Target, a putative pterin-4-alpha-carbinolamine dehydratase from Pseudomonadota: MDLILKTCEPCKGDISPLTRAEAQNYINKTPMWTLSEGSNRIRREFKFVDYISALKFVNHVGNLSEAEGHHPEITFGWGYVNIEIFTHKINGLHENDFILASKINKVYS

Starting binder, a 112-residue nanobody: EVQLVESGGGLVQAGGSLRLSCVASGIDSGLELLAWYRQPPGNERDWVATIYEDKTNYADSVKGRFTVSRDNAKNTLYLQMNSLEPEDTATYYCWDLVRGIWGQGTLVTVSS

This is the structural model for those sequences.
């Protein structure tokens, strides 16, 4: 089933984070996102022509994140937005991170 | 300005059916990625169903009873709700992910 059709579900804190191999399989479904060196974060930089367009994207991602109940770290400035996603309860990666990433990609396109 | 307006809610007895509509206005392109959510009284919004292109997905609690569909010519998203249970009582919202907008909601009350 496509990630875009799924919704983020509350993560149980006693489950193990995805392994590197599992995370690699997921990231193939989320173009332009990269795994961190420790395979415990995913990141993507988004480009914009100016600050206001970046800010509008940040607000849209914020609304999406609230609807999913899963929240990224966002840093932005003139012409860019950097987004990092991970699951705090397990200090690592979960399917939810990739569900959110796939939806953020759709917001951008 | 893009707006989503839900309708079709009301009071229905358990076992009954309702069809909700979500009409989009102010758009010049079709609806692409849409979802139904619901908010039971005193609770958070819960996901119900998603439609993307010709593919659908449903929450386990409604699978087999609810059907989402759309009419692109009318810019309308539908939720057919059958075999309603008191636990389905909620305000139902449509969500356009691509545009980041919610409708105002329509109340469904299922009495036992």
């Amino acid at each position: 089933m496509d990630l875009i059709l799924k919704t983020c579900e509350p993560c149980k804190g006693d489950i193990s984070p995805l392994t590197r191999a599992e995370a690699q399989n997921y990231i193939n479904k989320t173009p332009m996102w990269t795994l961190s060196e420790g395979s415990n974060r995913i990141r993507r930089e988004f480009k914009f022509v100016d600050y206001i367009s970046a800010l509008k994207f940040v607000n849209h991602v914020g609304n999406l994140s609230e609807a999913e109940g899963h929240h990224p770290e966002i840093t932005f400035g003139w012409g860019y937005v950097n987004i990092e996603i991970f699951t705090h309860k397990i200090n690592g990666l979960h399917e939810n991170d990739f569900i959110l990433a796939s939806k953020i990609n759709k917001v951008y396109s | 300005e893009v707006q989503l307006v839900e309708s079709g809610g009301g009071l229905v007895q358990a076992g009954g059916s309702l069809r909700l509509s979500c009409v989009a206005s102010g758009i010049d392109s079709g609806l692409e990625l849409l979802a139904w959510y619901r908010q039971p009284p005193g609770n958070e919004r819960d996901w119900v169903a998603t439609i993307y292109e010709d593919k659908t997905n449903y929450a386990d609690s409604v699978k087999g009873r609810f059907t989402v569909s759309r009419d692109n010519a009318k810019n309308t998203l539908y939720l057919q709700m059958n075999s309603l249970e008191p636990e389905d009582t909620a305000t139902y919202y449509c969500w356009d992910l691509v545009r980041g907008i919610w409708g105002q909601g329509t109340l469904v009350t299922v009495s036992s």

The site combined the target's N-terminal stretch, M1 to T7, with helical surfaces carrying H60, N63, L64, A67 and E68, and K103, K106 and V107. The nanobody's CDR1 and CDR2 faced the N-terminal stretch and K106, while CDR3 lay against the helices. Residues are numbered sequentially along each chain, not by an antibody scheme.

All structures and binding effects here were computed, and none was measured. Each mutant was made from the best design so far, called the parent.

## Mutant 1: Y52G

Grafting Y52G onto the parent, here the starting nanobody, greatly loosened its predicted grip. In CDR2, Y52 had rested against target I4, L5 and K106 and hydrogen-bonded to that lysine. Glycine has no side chain to do either job, and the mutant could not be placed reliably on the target. The ring probably helped tie the two parts of the site together, and it was retained.

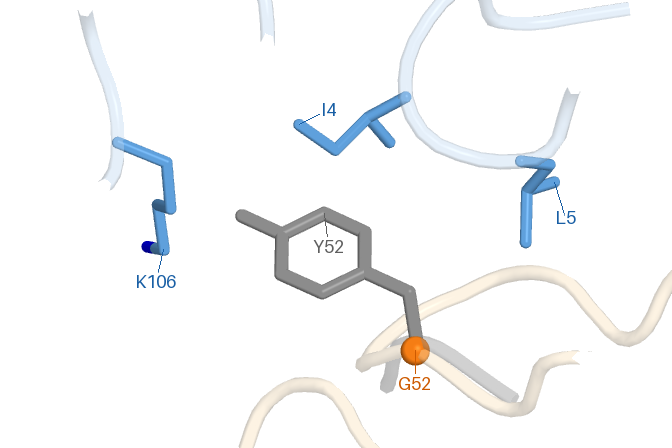
Y52G overlaid on the parent's pose near target I4, L5 and K106, with the old side chain gray, the new residue orange and the target blue. The close-ups each come from a single predicted structure, whose polar contacts are dashed; some don't hold up in repeat predictions, and the text doesn't count them.

## Mutant 2: N57D

In the N57D mutant, the modelled hold on the target was weaker. N57, in CDR2, had lain against target M1 and L5 and hydrogen-bonded to the L5 backbone, whereas aspartate only grazed L5 and K6. The two side chains have nearly the same shape, but aspartate is charged and cannot donate a hydrogen bond, which may explain the loss. The parent kept N57.

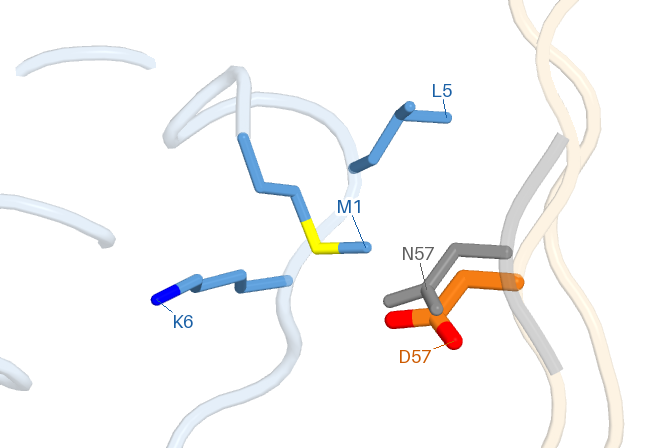
N57D beside target M1, L5 and K6.

## Mutant 3: E32Q

With the parent as the baseline, E32Q sharply lowered predicted affinity. E32, in CDR1, had leaned on target K106 and formed a salt bridge with it. Glutamine preserves the length while removing the charge, yet no dependable binding pose emerged. This suggested that the charge pairing mattered a great deal, and the glutamate stayed.

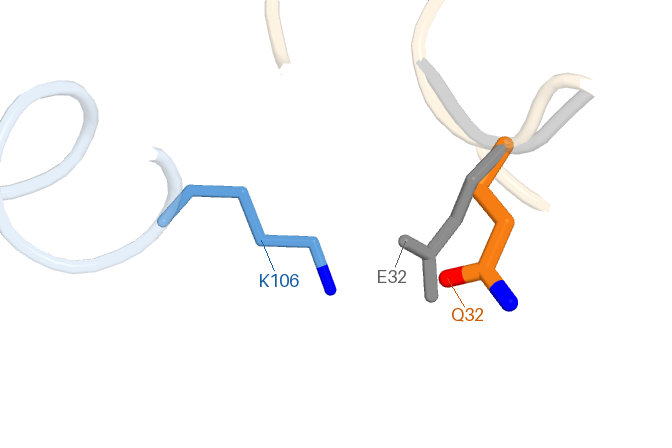
E32Q overlaid on the parent's pose next to target K106.

## Mutant 4: L34M

Against the parent, L34M was predicted to make the nanobody a better binder. Neither leucine nor methionine at this CDR1 position touched the target consistently, so the contacts did not explain the gain. The more flexible methionine may have adjusted the packing beneath the neighboring loops. This mutant became the parent.

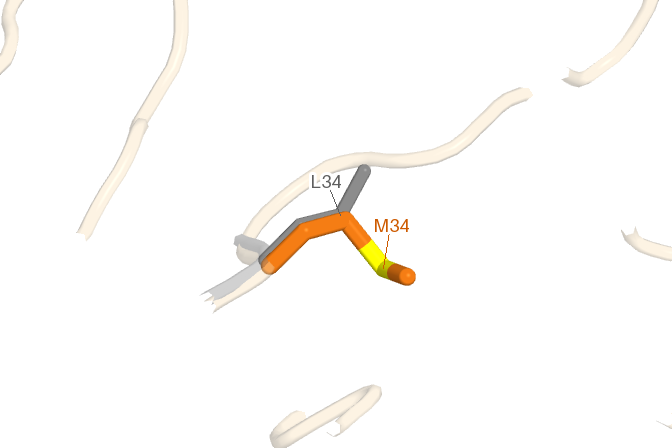
L34M, with no target residue near enough to be drawn.

## Mutant 5: E32Y, L33Q, T56V

According to the prediction, the mutant carrying E32Y, L33Q and T56V bound far worse than the parent. Its position on the target was uncertain. Tyrosine removed the charge that had paired with target K106, glutamine put a polar group where L33 had met target I4, and valine replaced a CDR2 threonine that only brushed target L5. Given E32Q, the lost charge was a likely contributor, but the three changes could not be separated. None was kept.

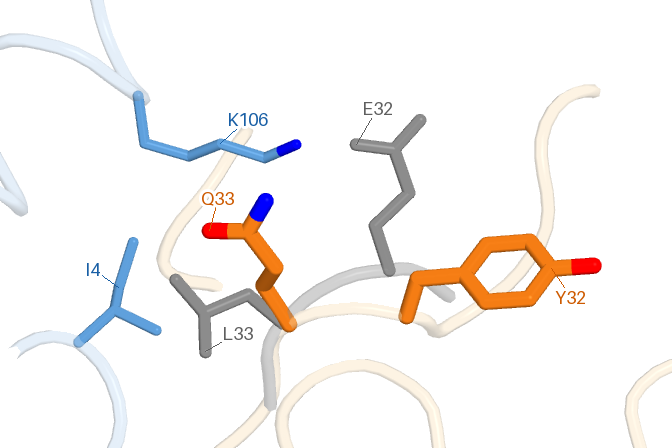
L33Q and E32Y overlaid on the parent's pose near target I4 and K106.

## Mutant 6: E32Q, L33F, L97I

Adding E32Q, L33F and L97I to the parent loosened its modelled grip considerably, leaving no trustworthy pose. L33 had touched target I4, while L97, in CDR3, had nestled against target L64 and K103 and bonded to H60 through its backbone. Both replacements remained hydrophobic but differed in shape. Because E32Q alone had already caused a large predicted loss, this mutant said little about either of them. The parent was unchanged.

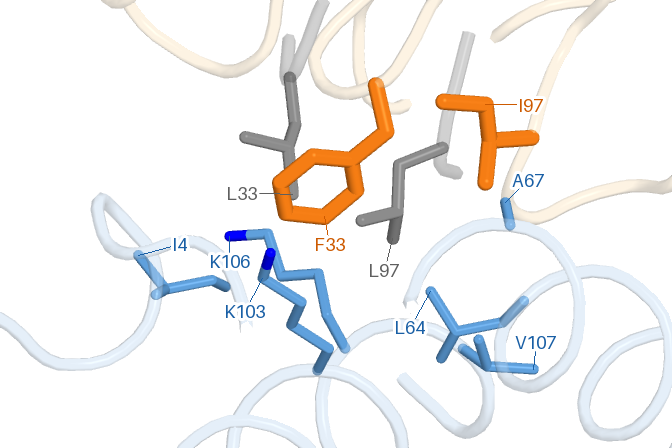
L97I and L33F among target I4, L64, K103 and K106.

## Mutant 7: Y52V

In the Y52V mutant, the predicted hold was much weaker. The parent's tyrosine had contacted target I4 and K106 and hydrogen-bonded to the lysine; with valine, the nanobody found no convincing pose. Together with Y52G, this suggested that a small nonpolar residue was inadequate here, perhaps because it could neither span the gap nor offer a polar group. The change was dropped.

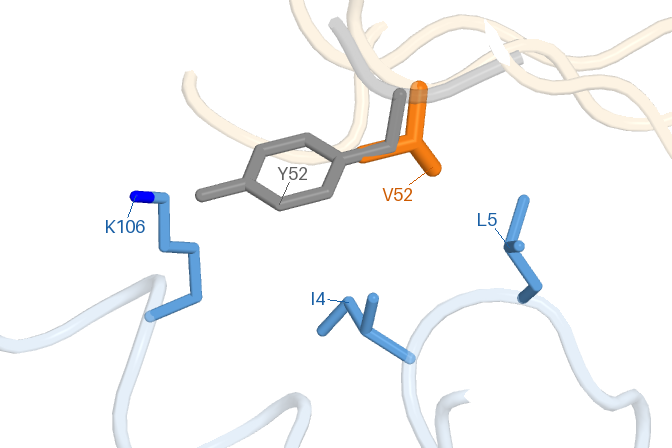
Y52V near target I4, L5 and K106.

## Mutant 8: Y52W, L97Y, V98L

Relative to the parent, Y52W, L97Y and V98L together raised predicted affinity. W52 gave up the tyrosine's hydrogen bond to target K106 but still lay against I4 and K106, and it also reached D2. Y97 preserved the leucine's contacts with target L64 and K103 and its backbone bond to H60.

Next along CDR3, L98 extended the valine's contact with target K106 to V107. Its backbone also bonded to H60, as that of V98 had in the starting design. Larger side chains plausibly covered more nonpolar surface, including the hydrocarbon stems of the lysines, though no single change could be credited. All three entered the new parent.

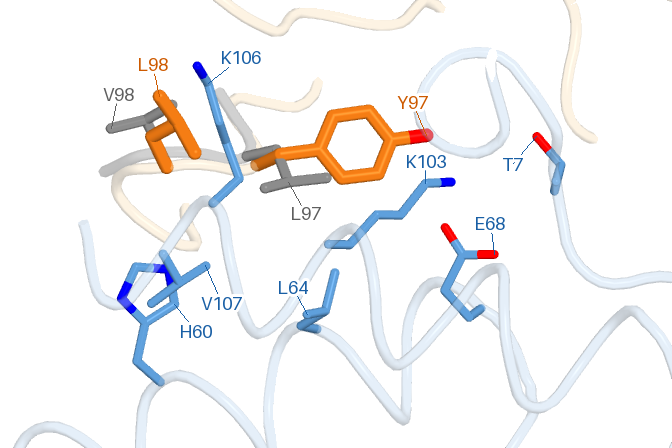
L97Y and V98L with target H60, L64, K103, K106 and V107.

## Mutant 9: L33E, I51D, N57D

Against the parent, the combination of L33E, I51D and N57D was predicted to give a far poorer binder. No reliable pose remained. Acids replaced the leucine against target I4, a CDR2 isoleucine that skimmed target L5, and the asparagine bonded to the L5 backbone. Carboxylates are costly to bury against nonpolar residues, and target D2 could have repelled them. Only N57D had been tried alone, with a smaller predicted loss on an earlier parent. The set was discarded.

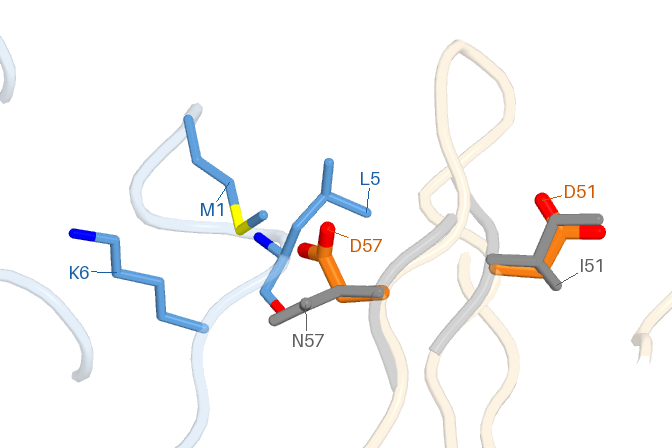
N57D and I51D overlaid on the parent's pose near target M1, L5 and K6.

## Mutant 10: E32D, W52N, T56V

By the prediction, the E32D, W52N and T56V mutant bound worse than the parent. D32, although shorter than glutamate, maintained the salt bridge to target K106. N52 touched target I4 and L5 but lacked the tryptophan's contacts with D2 and K106, and V56 lost the threonine's slight contact with L5. Reduced coverage at position 52 was a plausible cause, though it was not isolated. The parent stood.

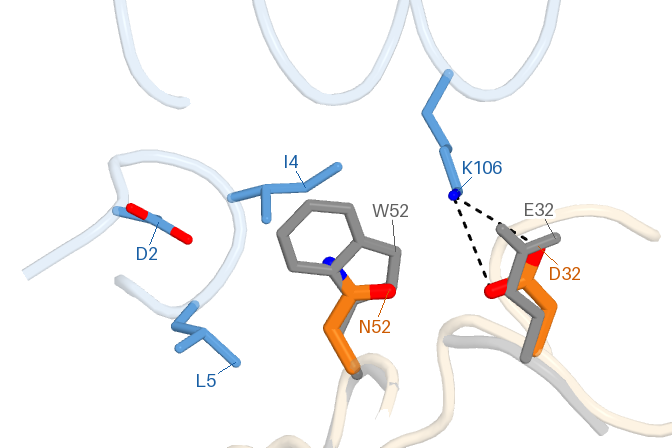
W52N and E32D with target D2, I4, L5 and K106.

## Mutant 11: T56M, W95E, G100Y

Grafting T56M, W95E and G100Y onto the parent severely weakened its predicted grip, and the pose became uncertain. T56 had been marginal to the interface, but in CDR3, W95 had covered target N63, L64 and A67, and the G100 backbone had bonded to H60. Glutamate exchanged a broad ring for a charge, while tyrosine may have crowded the loop or restricted its backbone. Either could have disturbed the fit against the helix. None of the changes was carried forward.

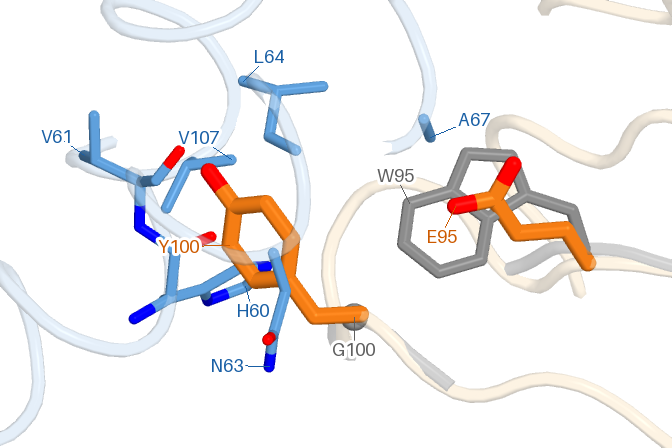
G100Y and W95E overlaid on the parent's pose near target H60, N63, L64 and A67.

## Mutant 12: N57T

In the N57T mutant, the computed hold on the target was far weaker. Threonine still touched target L5, but the contact with M1 and the hydrogen bond to the L5 backbone were gone. The nanobody's T50 also lost its contact with L5. Since both a charged and a neutral replacement had now broken the bond, asparagine's particular reach and amide group appeared to matter. N57 remained.

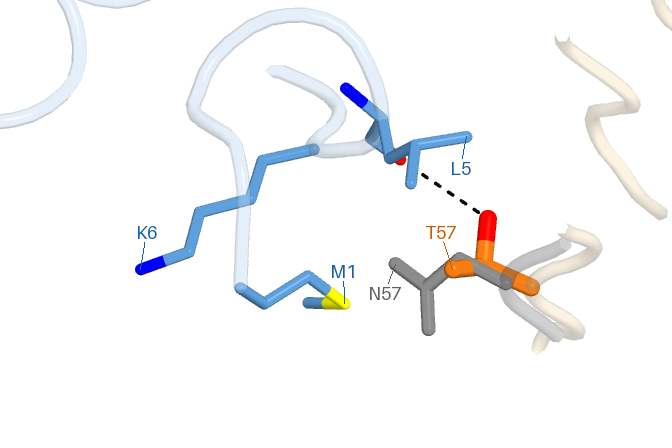
N57T beside target M1, L5 and K6.

## Mutant 13: K55V, L98N, G100H

Taking the parent as the baseline, K55V, L98N and G100H greatly lowered predicted affinity. The mutant had no well-defined pose. K55, in CDR2, had formed a salt bridge with target D2 and rested on L5, and valine could not supply that charge. Asparagine made position 98 polar beside target K106 and V107, while histidine added bulk where G100 had bonded to H60. With both ends of the interface altered, the cause was unresolved, and the parent was retained.

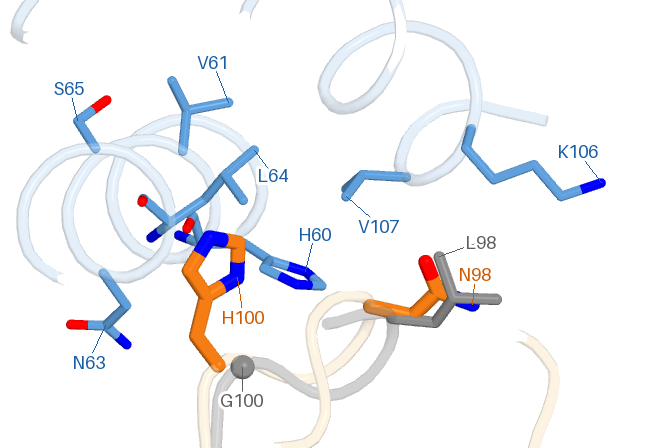
L98N and G100H overlaid on the parent's pose near target H60, N63, K106 and V107.

## Mutant 14: L98Q

Compared with the parent, L98Q was predicted to leave the nanobody a poorer binder. Glutamine still lay along target K106, but the contact with V107 and the backbone bond to H60 disappeared. Leucine's nonpolar tip probably suited V107 better and may have helped seat the CDR3 backbone. L98 was kept.

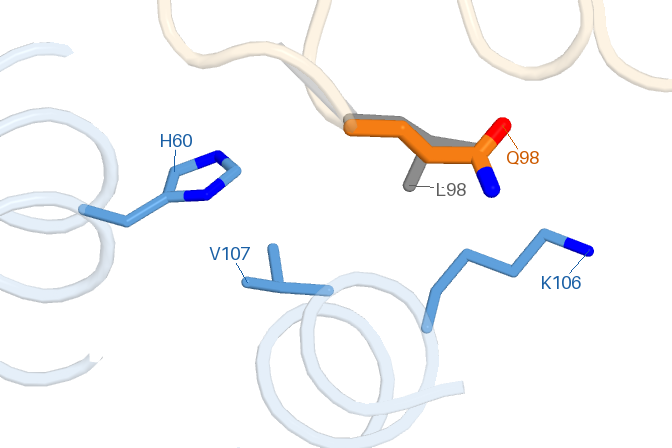
L98Q with target H60, K106 and V107.

## Mutant 15: E32S, K55R, N57M

According to the prediction, the E32S, K55R and N57M mutant bound much worse than the parent and could not be positioned with confidence. Serine removed the charge facing target K106, and methionine removed the amide that had bonded to the target's L5 backbone. Both losses echoed earlier single changes. Arginine preserved the positive charge opposite target D2, but its own effect could not be read. All three were set aside.

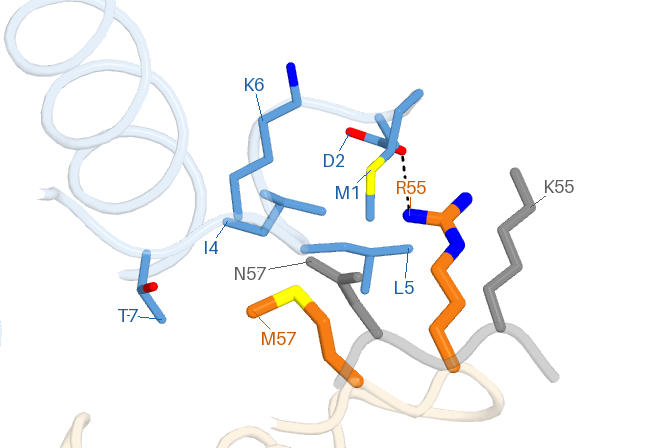
N57M and K55R near target M1, D2, L5 and K6.

## Mutant 16: L33G, W95Y, L98I

Introducing L33G, W95Y and L98I into the parent greatly loosened its modelled grip. G33 lost the contact with target I4, and I98 kept K106 but lost V107 and the backbone bond to H60. Y95 still touched target A67, but in place of the tryptophan's packing on N63 and L64 it hydrogen-bonded to the L64 backbone.

The effects spread further. The nanobody's Y97 and G100 also lost their bonds to target H60, and W52 left D2. New bonds joined the G100 backbone to target N63 and the nanobody's Y37 to the A67 backbone. CDR3 appeared to have shifted along the helix, and the new bonds did not compensate. The changes were not kept.

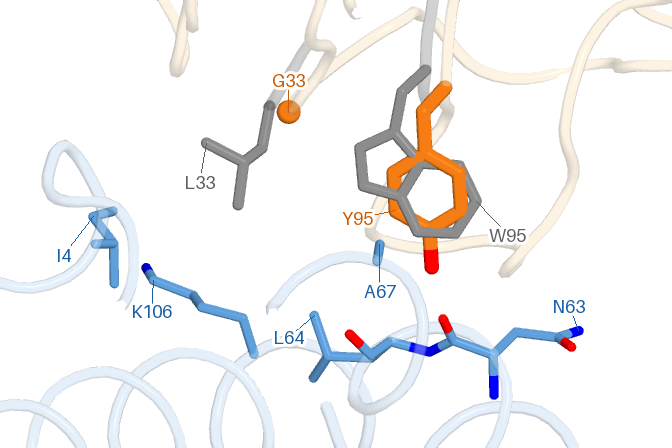
W95Y and L33G with target I4, N63, L64, A67 and K106.

## Final design

The best design was mutant 8, carrying L34M, Y52W, L97Y and V98L. It was predicted to bind far better than the starting nanobody, with a confidently modelled interface.

Final sequence: EVQLVESGGGLVQAGGSLRLSCVASGIDSGLELMAWYRQPPGNERDWVATIWEDKTNYADSVKGRFTVSRDNAKNTLYLQMNSLEPEDTATYYCWDYLRGIWGQGTLVTVSS

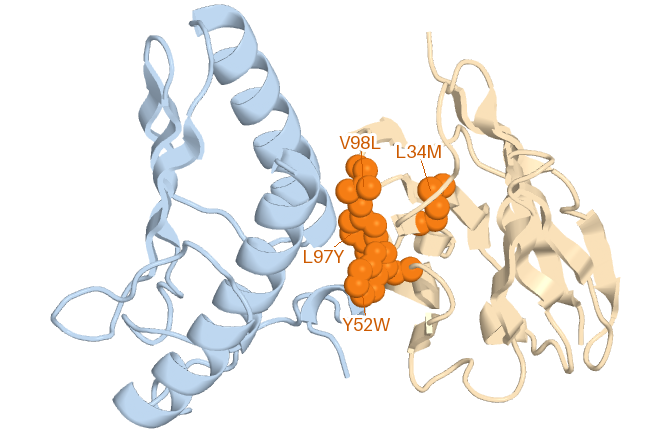
The final complex, with the target pale blue, the binder pale orange and the side chains that differ from the start as orange spheres.

## What the target wants from a binder

Around the target's N-terminal stretch and K106, the predictions favored an acid at binder position 32 to pair with K106, a large aromatic at 52 spanning I4 and K106, and asparagine at 57 to bond with the L5 backbone. Single changes supported each of these. Binder L33 against I4 and K55 opposite D2 also belonged to the favored interface, but were only changed in combinations.

Along the helices, the predictions favored leucine at binder position 98 against target K106 and V107, and a CDR3 backbone able to bond with H60 from positions 97, 98 and 100. Binder W95 over target N63, L64 and A67, Y97 over L64 and K103, and glycine at 100 fitted this arrangement, though none was tested alone. Methionine at 34 was favored without any steady contact.

The predictions argued against neutralizing position 32, shrinking 52, replacing the amide at 57 or making 98 polar. More tentatively, they disfavored acids facing target I4 and L5, and changes that pull CDR3 away from H60.